# A helical minibinder on a DUF4351 domain

The starting design is a 73-residue minibinder that lays its second and third helices against a helical face of a DUF4351 domain-containing protein from Chroococcales.

Target sequence: MERGKEIGELRGMERGKEIGVLEKSRDAIKTVLTVRFGEISSEIEEIIGKMTNPTILEELLKLAATANSLAEFRQSLARIQ

Starting binder: SRPEMTKILRKIKKIVEEIDDPDLKEVLRVLSEFFEDVANDDDGSESVDEFLKVLLEILKELLKKFLRREANN

Computed backbone of the complex, before any changes:
């Protein structure tokens, strides 16, 4: 009984870390875009906020840091979806 | 490894102090602090280590662009 509860709590903690990384990734993307290009549209914020694939979020973070313009980022974002 | 990534981040932070471009400096500062936040919240999980590698590559890419721009002046 107690061992089963402890195992469930450990797995829940690991999922919490994964969800936290996703949220930090989304925040980093928005921050980089805001610093580089200024305010971003609520459309972009919503699309990023719905992303749950960590590999895609990693690619978006790299794109946010390397894209030459917000238009380029938006075009790439549409293709990744 | 995470200790090696942390050593590289420390070198990057020293280079960032010398950057004259305020927008690039702020992006690098934000990403460096993000790296530290993620690393401090985690005790070594493999999924977090993979994410930290991505962050470090981004920092390196941005620094390479800055250094090329400086060499061309």
């Amino acid at each position: 009984m107690e061992r089963g509860k402890e195992i469930g709590e450990l797995r829940g903690m690991e999922r919490g870390k994964e969800i936290g990384v996703l949220e930090k990734s989304r925040d980093a993307i928005k921050t980089v875009l805001t610093v580089r290009f200024g305010e971003i549209s609520s459309e972009i914020e919503e699309i990023i906020g719905k992303m749950t694939n960590p590999t895609i979020l990693e690619e978006l973070l790299k794109l946010a840091a390397t894209a030459n313009s917000l238009a380029e980022f938006r075009q790439s974002l549409a293709r990744i979806q | 490894s995470r200790p090696e990534m942390t050593k590289i981040l420390r070198k990057i932070k020293k280079i960032v102090e010398e950057i004259d471009d305020p927008d690039l400096k702020e992006v690098l500062r934000v990403l460096s602090e993000f790296f530290e936040d993620v690393a401090n919240d985690d005790d070594g999980s493999e999924s977090v280590d993979e994410f930290l590698k991505v962050l470090l590559e981004i920092l390196k890419e941005l620094l390479k662009k800055f250094l090329r721009r400086e060499a061309n002046n």

Every structure and binding outcome here is a prediction, with no measurement behind it. Target residues are always labelled as such, and all others belong to the binder.

On helix 2, E26 and V27 rest on target V35, V30 on target T31, L31 on target V32, and F34 across target K24, S25 and A28. D41 and D43 form salt bridges to target K24 and K17. On helix 3, F51, V54, I58 and L62 cover a stretch that includes target E58, L61, K62 and A65.

## The contact faces of helices 2 and 3

E26R gives a poorer predicted binder than the start. The glutamate lies against target V35, while the arginine variant cannot be placed reliably. Reversing the charge near target R36 may be unfavorable.

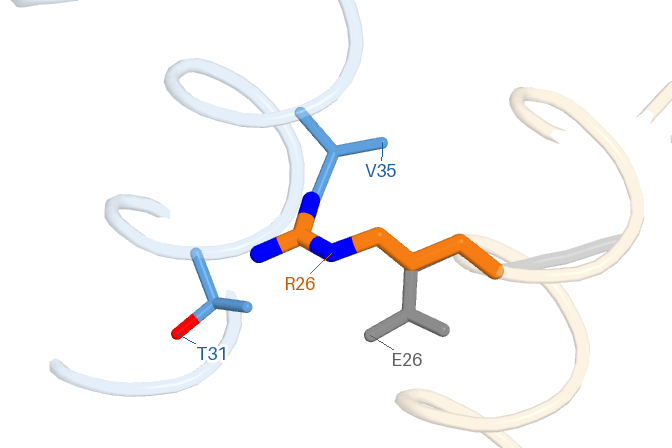
E26R overlaid on the earlier pose near target T31 and V35, with the old side chain gray, the new one orange and target residues blue. Here and below, any dashes link polar atoms that lie close in one sampled model; the description keeps to bonds found in a majority of the models.

With L31P and F34Y together, predicted affinity falls sharply. Both original residues sit against the target, and no dependable pose remains. Proline probably disrupts helix 2, though its effect cannot be separated from that of the tyrosine hydroxyl.

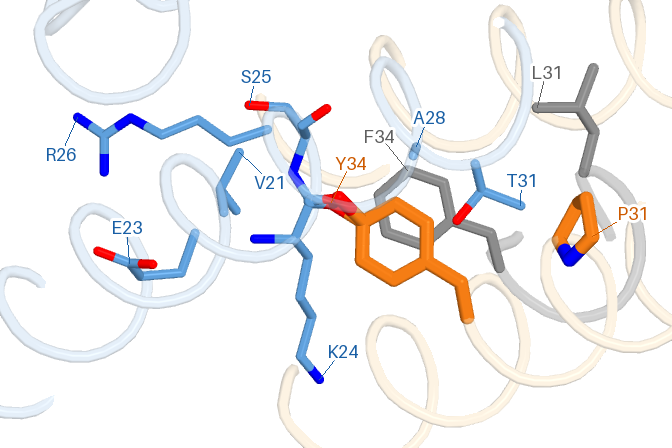
L31P and F34Y, with target residues including K24, S25, A28 and T31.

I58Y reduces predicted binding. Isoleucine fits against target L61 and K62, and with tyrosine the placement becomes uncertain, perhaps because the ring is too bulky for that space.

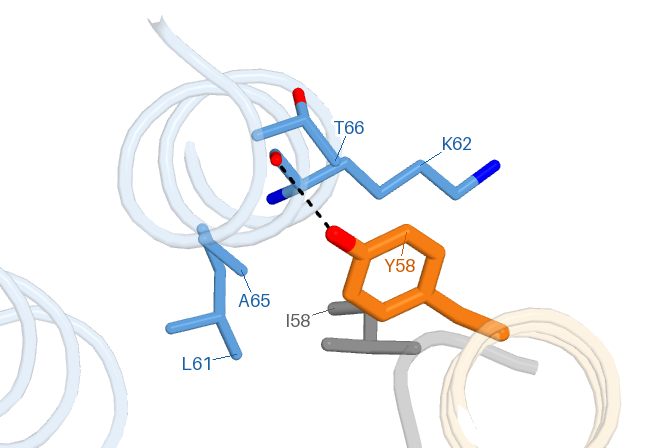
I58Y beside target L61, K62, A65 and T66.

Combining L31W with D41N lowers predicted affinity, again without a trustworthy pose. Tryptophan may crowd the spot where leucine meets target V32, while asparagine lacks the charge that pairs with target K24. Either could be responsible.

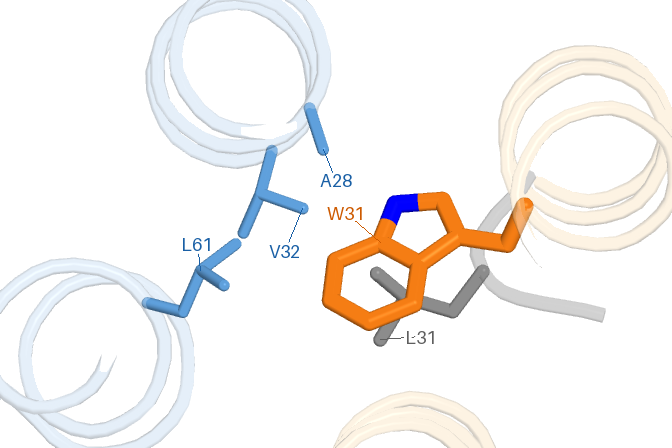
L31W near target A28, V32 and L61.

E50S with F51L makes a better predicted binder. E50 has no lasting target contact, whereas S50 hydrogen-bonds to target E58. F51's packing against target V21, S25 and E58 gives way to a backbone hydrogen bond between L51 and target E58, and F34 now reaches target L61. Removing an acid near another acid plausibly helps, although neither substitution is tested alone. Both carry forward in the best design so far.

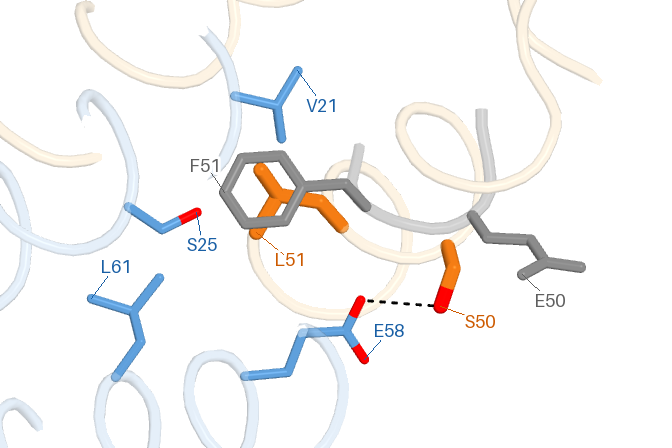
E50S and F51L with target V21, S25, E58 and L61.

## The connecting loop and the rim

Predicted binding is reduced by S45T. Neither serine nor threonine keeps in touch with the target from this loop, and L51 actually gains packing against target E58, so the contacts do not explain the result.

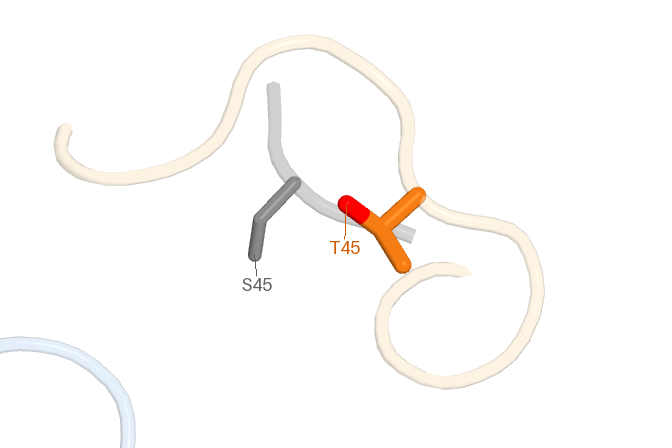
S45T, with no target residue near enough to draw.

L62I is a poorer predicted binder too. Both isomers touch target A65, but F34 loses its contact with target L61. Branching closer to the backbone may subtly alter how the helices sit.

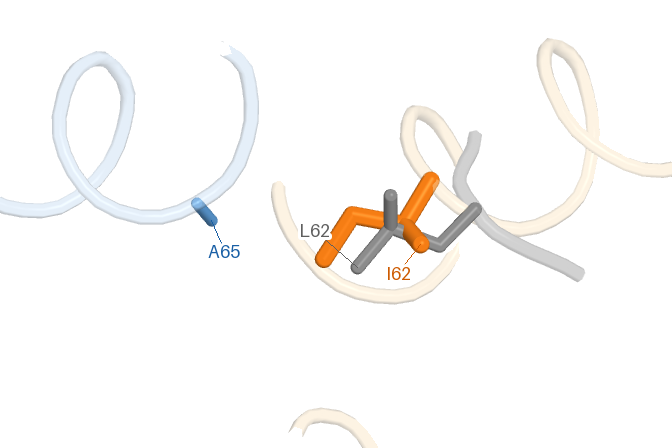
L62I next to target A65.

When D37S and D43N come together, predicted affinity falls. D37's salt bridge to target K24 becomes a hydrogen bond and packing from serine, and D43's bridge to target K17 disappears. These lysines seem to favor acidic partners, though each substitution's share is unknown.

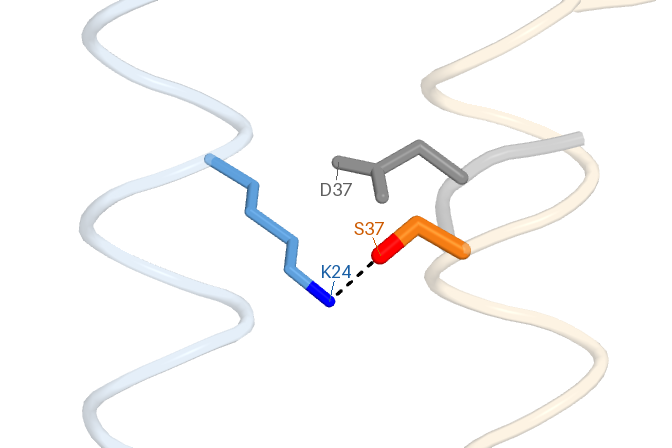
D37S beside target K24.

E26Q plus L62E greatly reduces predicted binding. The original side chains meet target V35 and A65, respectively, and the variant has no well-defined position on the target. A carboxylate facing alanine's methyl group is a likely cost, but neutralizing E26 could also matter.

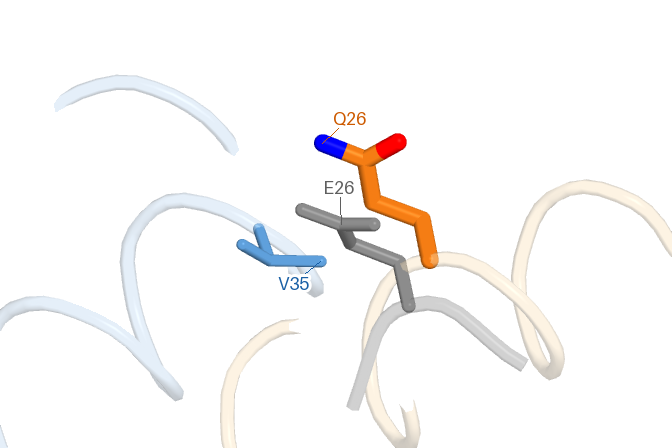
E26Q near target V35.

With D23E, predicted affinity rises sharply. Aspartate only grazes target V35, while glutamate, one methylene longer, lies against target R36. L51 also gains packing with target E58. Extra reach toward a positive residue is a reasonable explanation, although the modelled contact is packing rather than a salt bridge. D23E joins E50S and F51L in the best design so far.

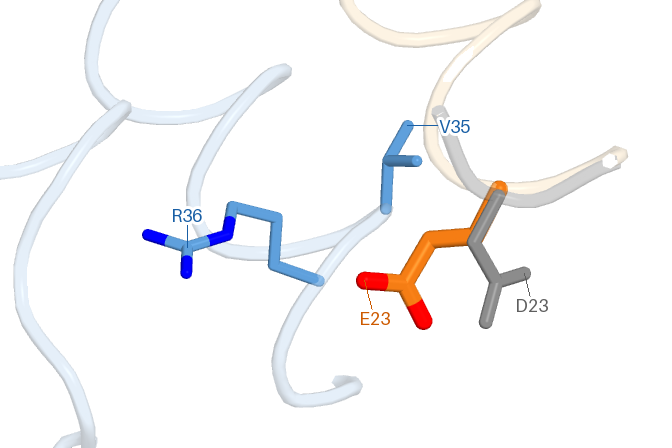
D23E with target V35 and R36.

## The middle of helix 2

F34T with V54Y is a much poorer predicted binder. Phenylalanine spans target K24, S25, A28 and L61, but threonine keeps only target A28. Y54 touches target E58, as valine does. Other contacts rearrange, with V27 leaving target V35 and E23 gaining a salt bridge to target R36. The missing ring at 34 is a plausible cause, though this pair does not isolate it.

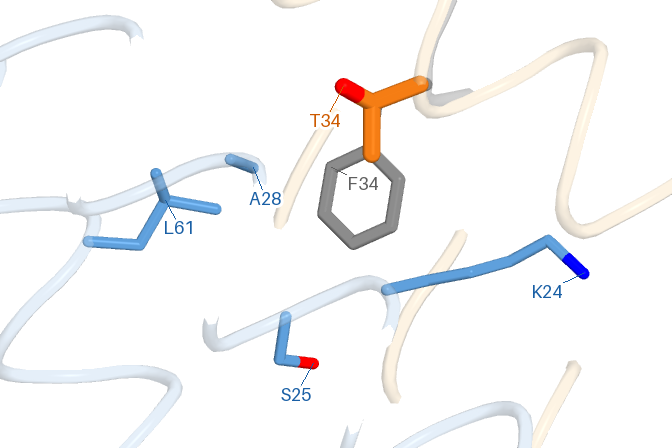
F34T among target K24, S25, A28 and L61.

For P3E and F34L together, predicted affinity falls steeply. Position 3, on helix 1, makes no steady target contact in either form, while L34 retains only target K24. Packing of D37 with target K24 and L51 with target E58 also goes, and a salt bridge from E23 to target R36 does not compensate.

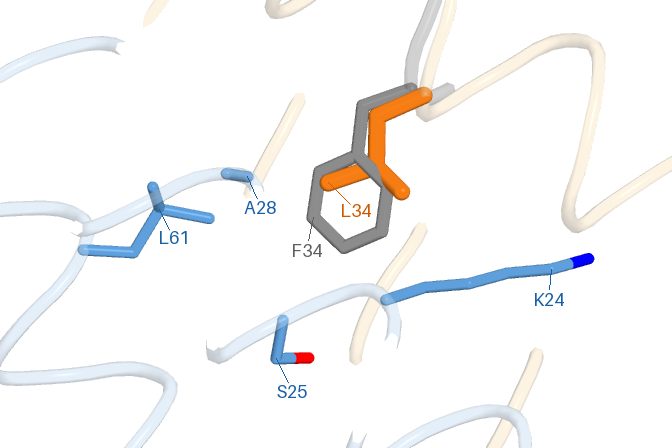
F34L with target K24, S25, A28 and L61.

Pairing F34R with E57M leaves predicted binding far lower, and the pose is unresolved. E57 only brushes target K62 beforehand, whereas F34 makes broad contact. Arginine would bring positive charge next to target K24, and methionine removes an acid near target K62, so both could contribute.

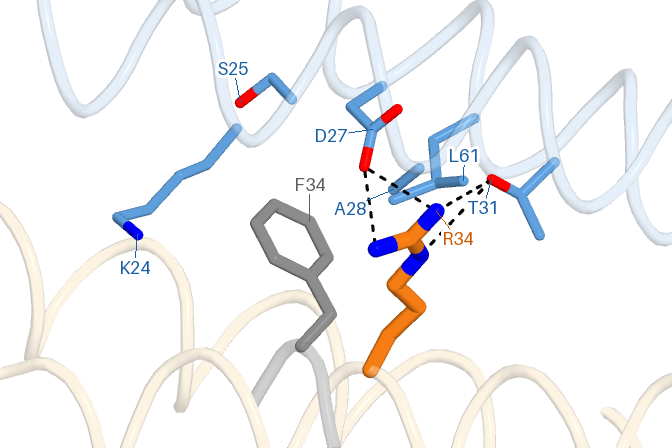
F34R near target K24, S25, D27, A28, T31 and L61.

V30T causes a large fall in predicted affinity. Threonine still touches target T31, but D37's salt bridge to target K24 is lost. Since the two side chains are similar in shape, the likely problem is a hydroxyl where a methyl group used to pack.

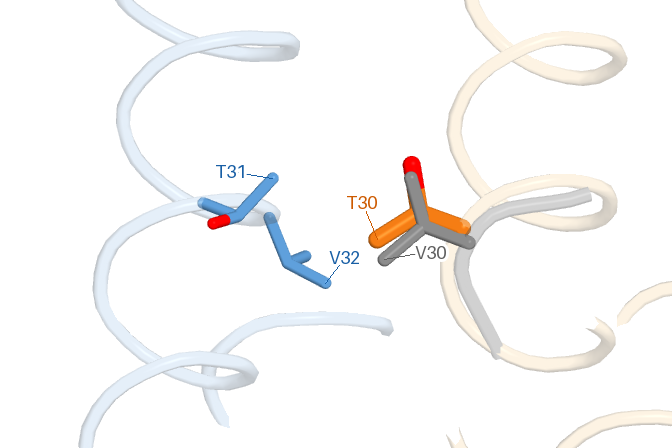
V30T beside target T31 and V32.

F34L alone is a much poorer predicted binder. Leucine keeps target K24 but gives up target S25, A28 and L61, and L55 also loses target L61. This substitution is therefore costly without P3E. Hydrophobicity alone appears insufficient, as the broad ring reaches across a gap that leucine does not.

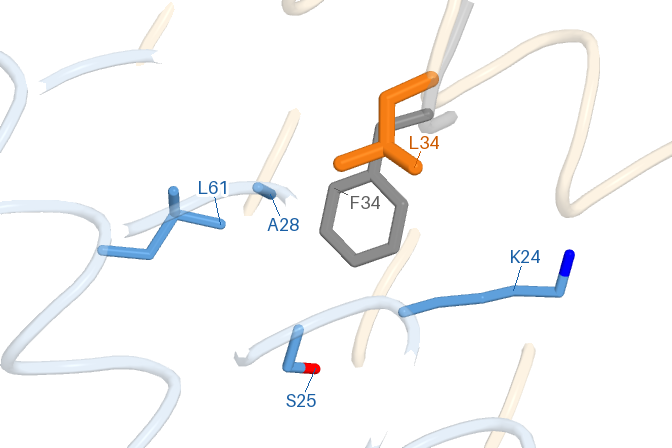
The single substitution F34L among target K24, S25, A28 and L61.

## The start of helix 3 and the neighboring helix 2

V27D and V48W together strongly reduce predicted binding. Tryptophan covers target G20, V21 and K24, where valine only skims target V21. D27 keeps V27's contact with target V35 but not with target R36. The binder shifts, taking E23, E26 and V30 off their target partners. Either the new charge or the new bulk might drive this, and a bigger local contact evidently need not improve the whole interface.

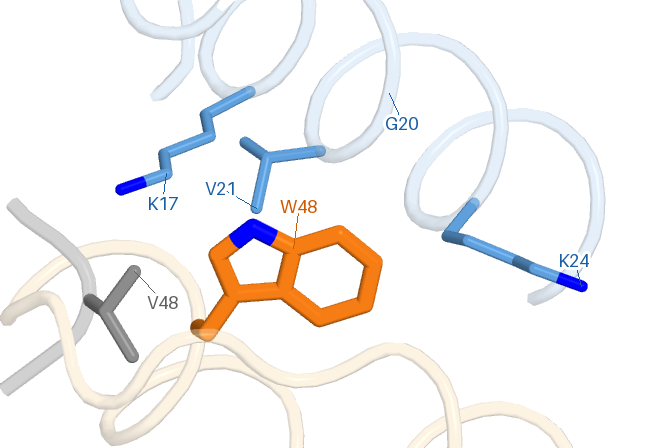
V48W with target K17, G20, V21 and K24.

Predicted binding is improved by E33N with S47V. Position 33 has no persistent target contact before or after. S47 lightly touches target E58, whereas V47 settles against target P54, although L51 loses its packing with target E58. The nonpolar contact with proline may explain the gain, but the substitutions are not separated. Both are kept in the best design so far.

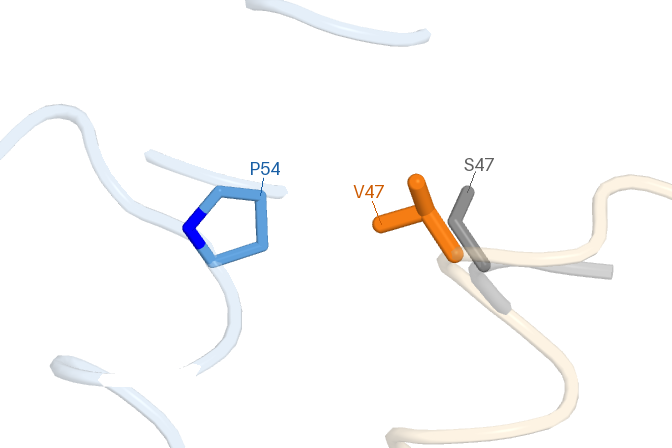
S47V next to target P54.

On this new background, V30T again lowers predicted affinity sharply. Contact with target T31 persists, and this time V47 loses target P54. Different contacts are lost in the two V30T variants, which suggests that polarity at position 30 is the shared problem.

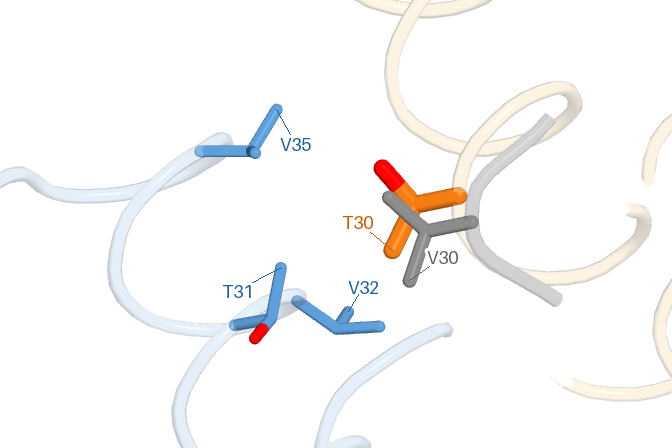
V30T with target T31, V32 and V35.

## The interface as a whole

The best design overall carries D23E, E33N, S47V, E50S and F51L. It is a far better predicted binder than the start, with a confidently modelled interface.

Final binder: SRPEMTKILRKIKKIVEEIDDPELKEVLRVLSNFFEDVANDDDGSEVVDSLLKVLLEILKELLKKFLRREANN

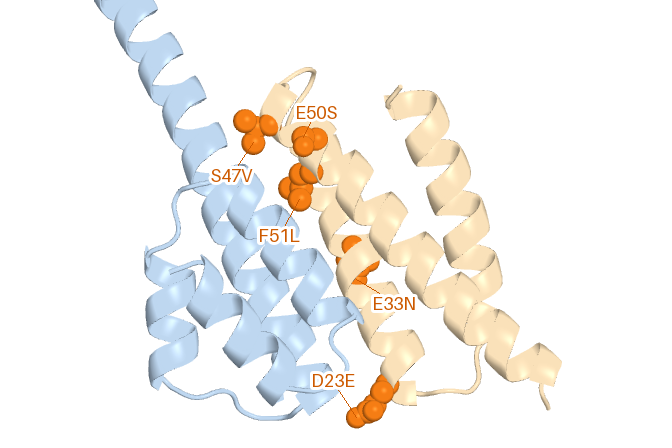
The final complex, with the target pale blue, the binder pale orange and side chains that differ from the start as orange spheres.

The predictions favor a closely fitted nonpolar center. The clearest cases are phenylalanine at 34, spanning target K24, S25, A28 and L61, and valine at 30 against target T31. Isoleucine at 58 and leucine at 62 also beat their single replacements, while support for V27 and L31 comes from their contacts and from paired substitutions.

Around that center, the predictions favor acids near the target's basic residues, including E26 and the aspartates at 37 and 41 that pair with target K24. Glutamate is strongly preferred to aspartate at 23, although its contact with target R36 is not a steady feature of the final model. Early in helix 3, the favored combination has valine at 47 against target P54, with a small hydrogen-bonding serine at 50 and leucine at 51 by target E58.

They argue against a smaller side chain at 34, a hydroxyl at 30, tyrosine at 58, arginine at 26, and even the conservative S45T and L62I. Paired substitutions add less certain warnings against proline or tryptophan at 31, tryptophan at 48, and acids at the nonpolar positions 27 and 62.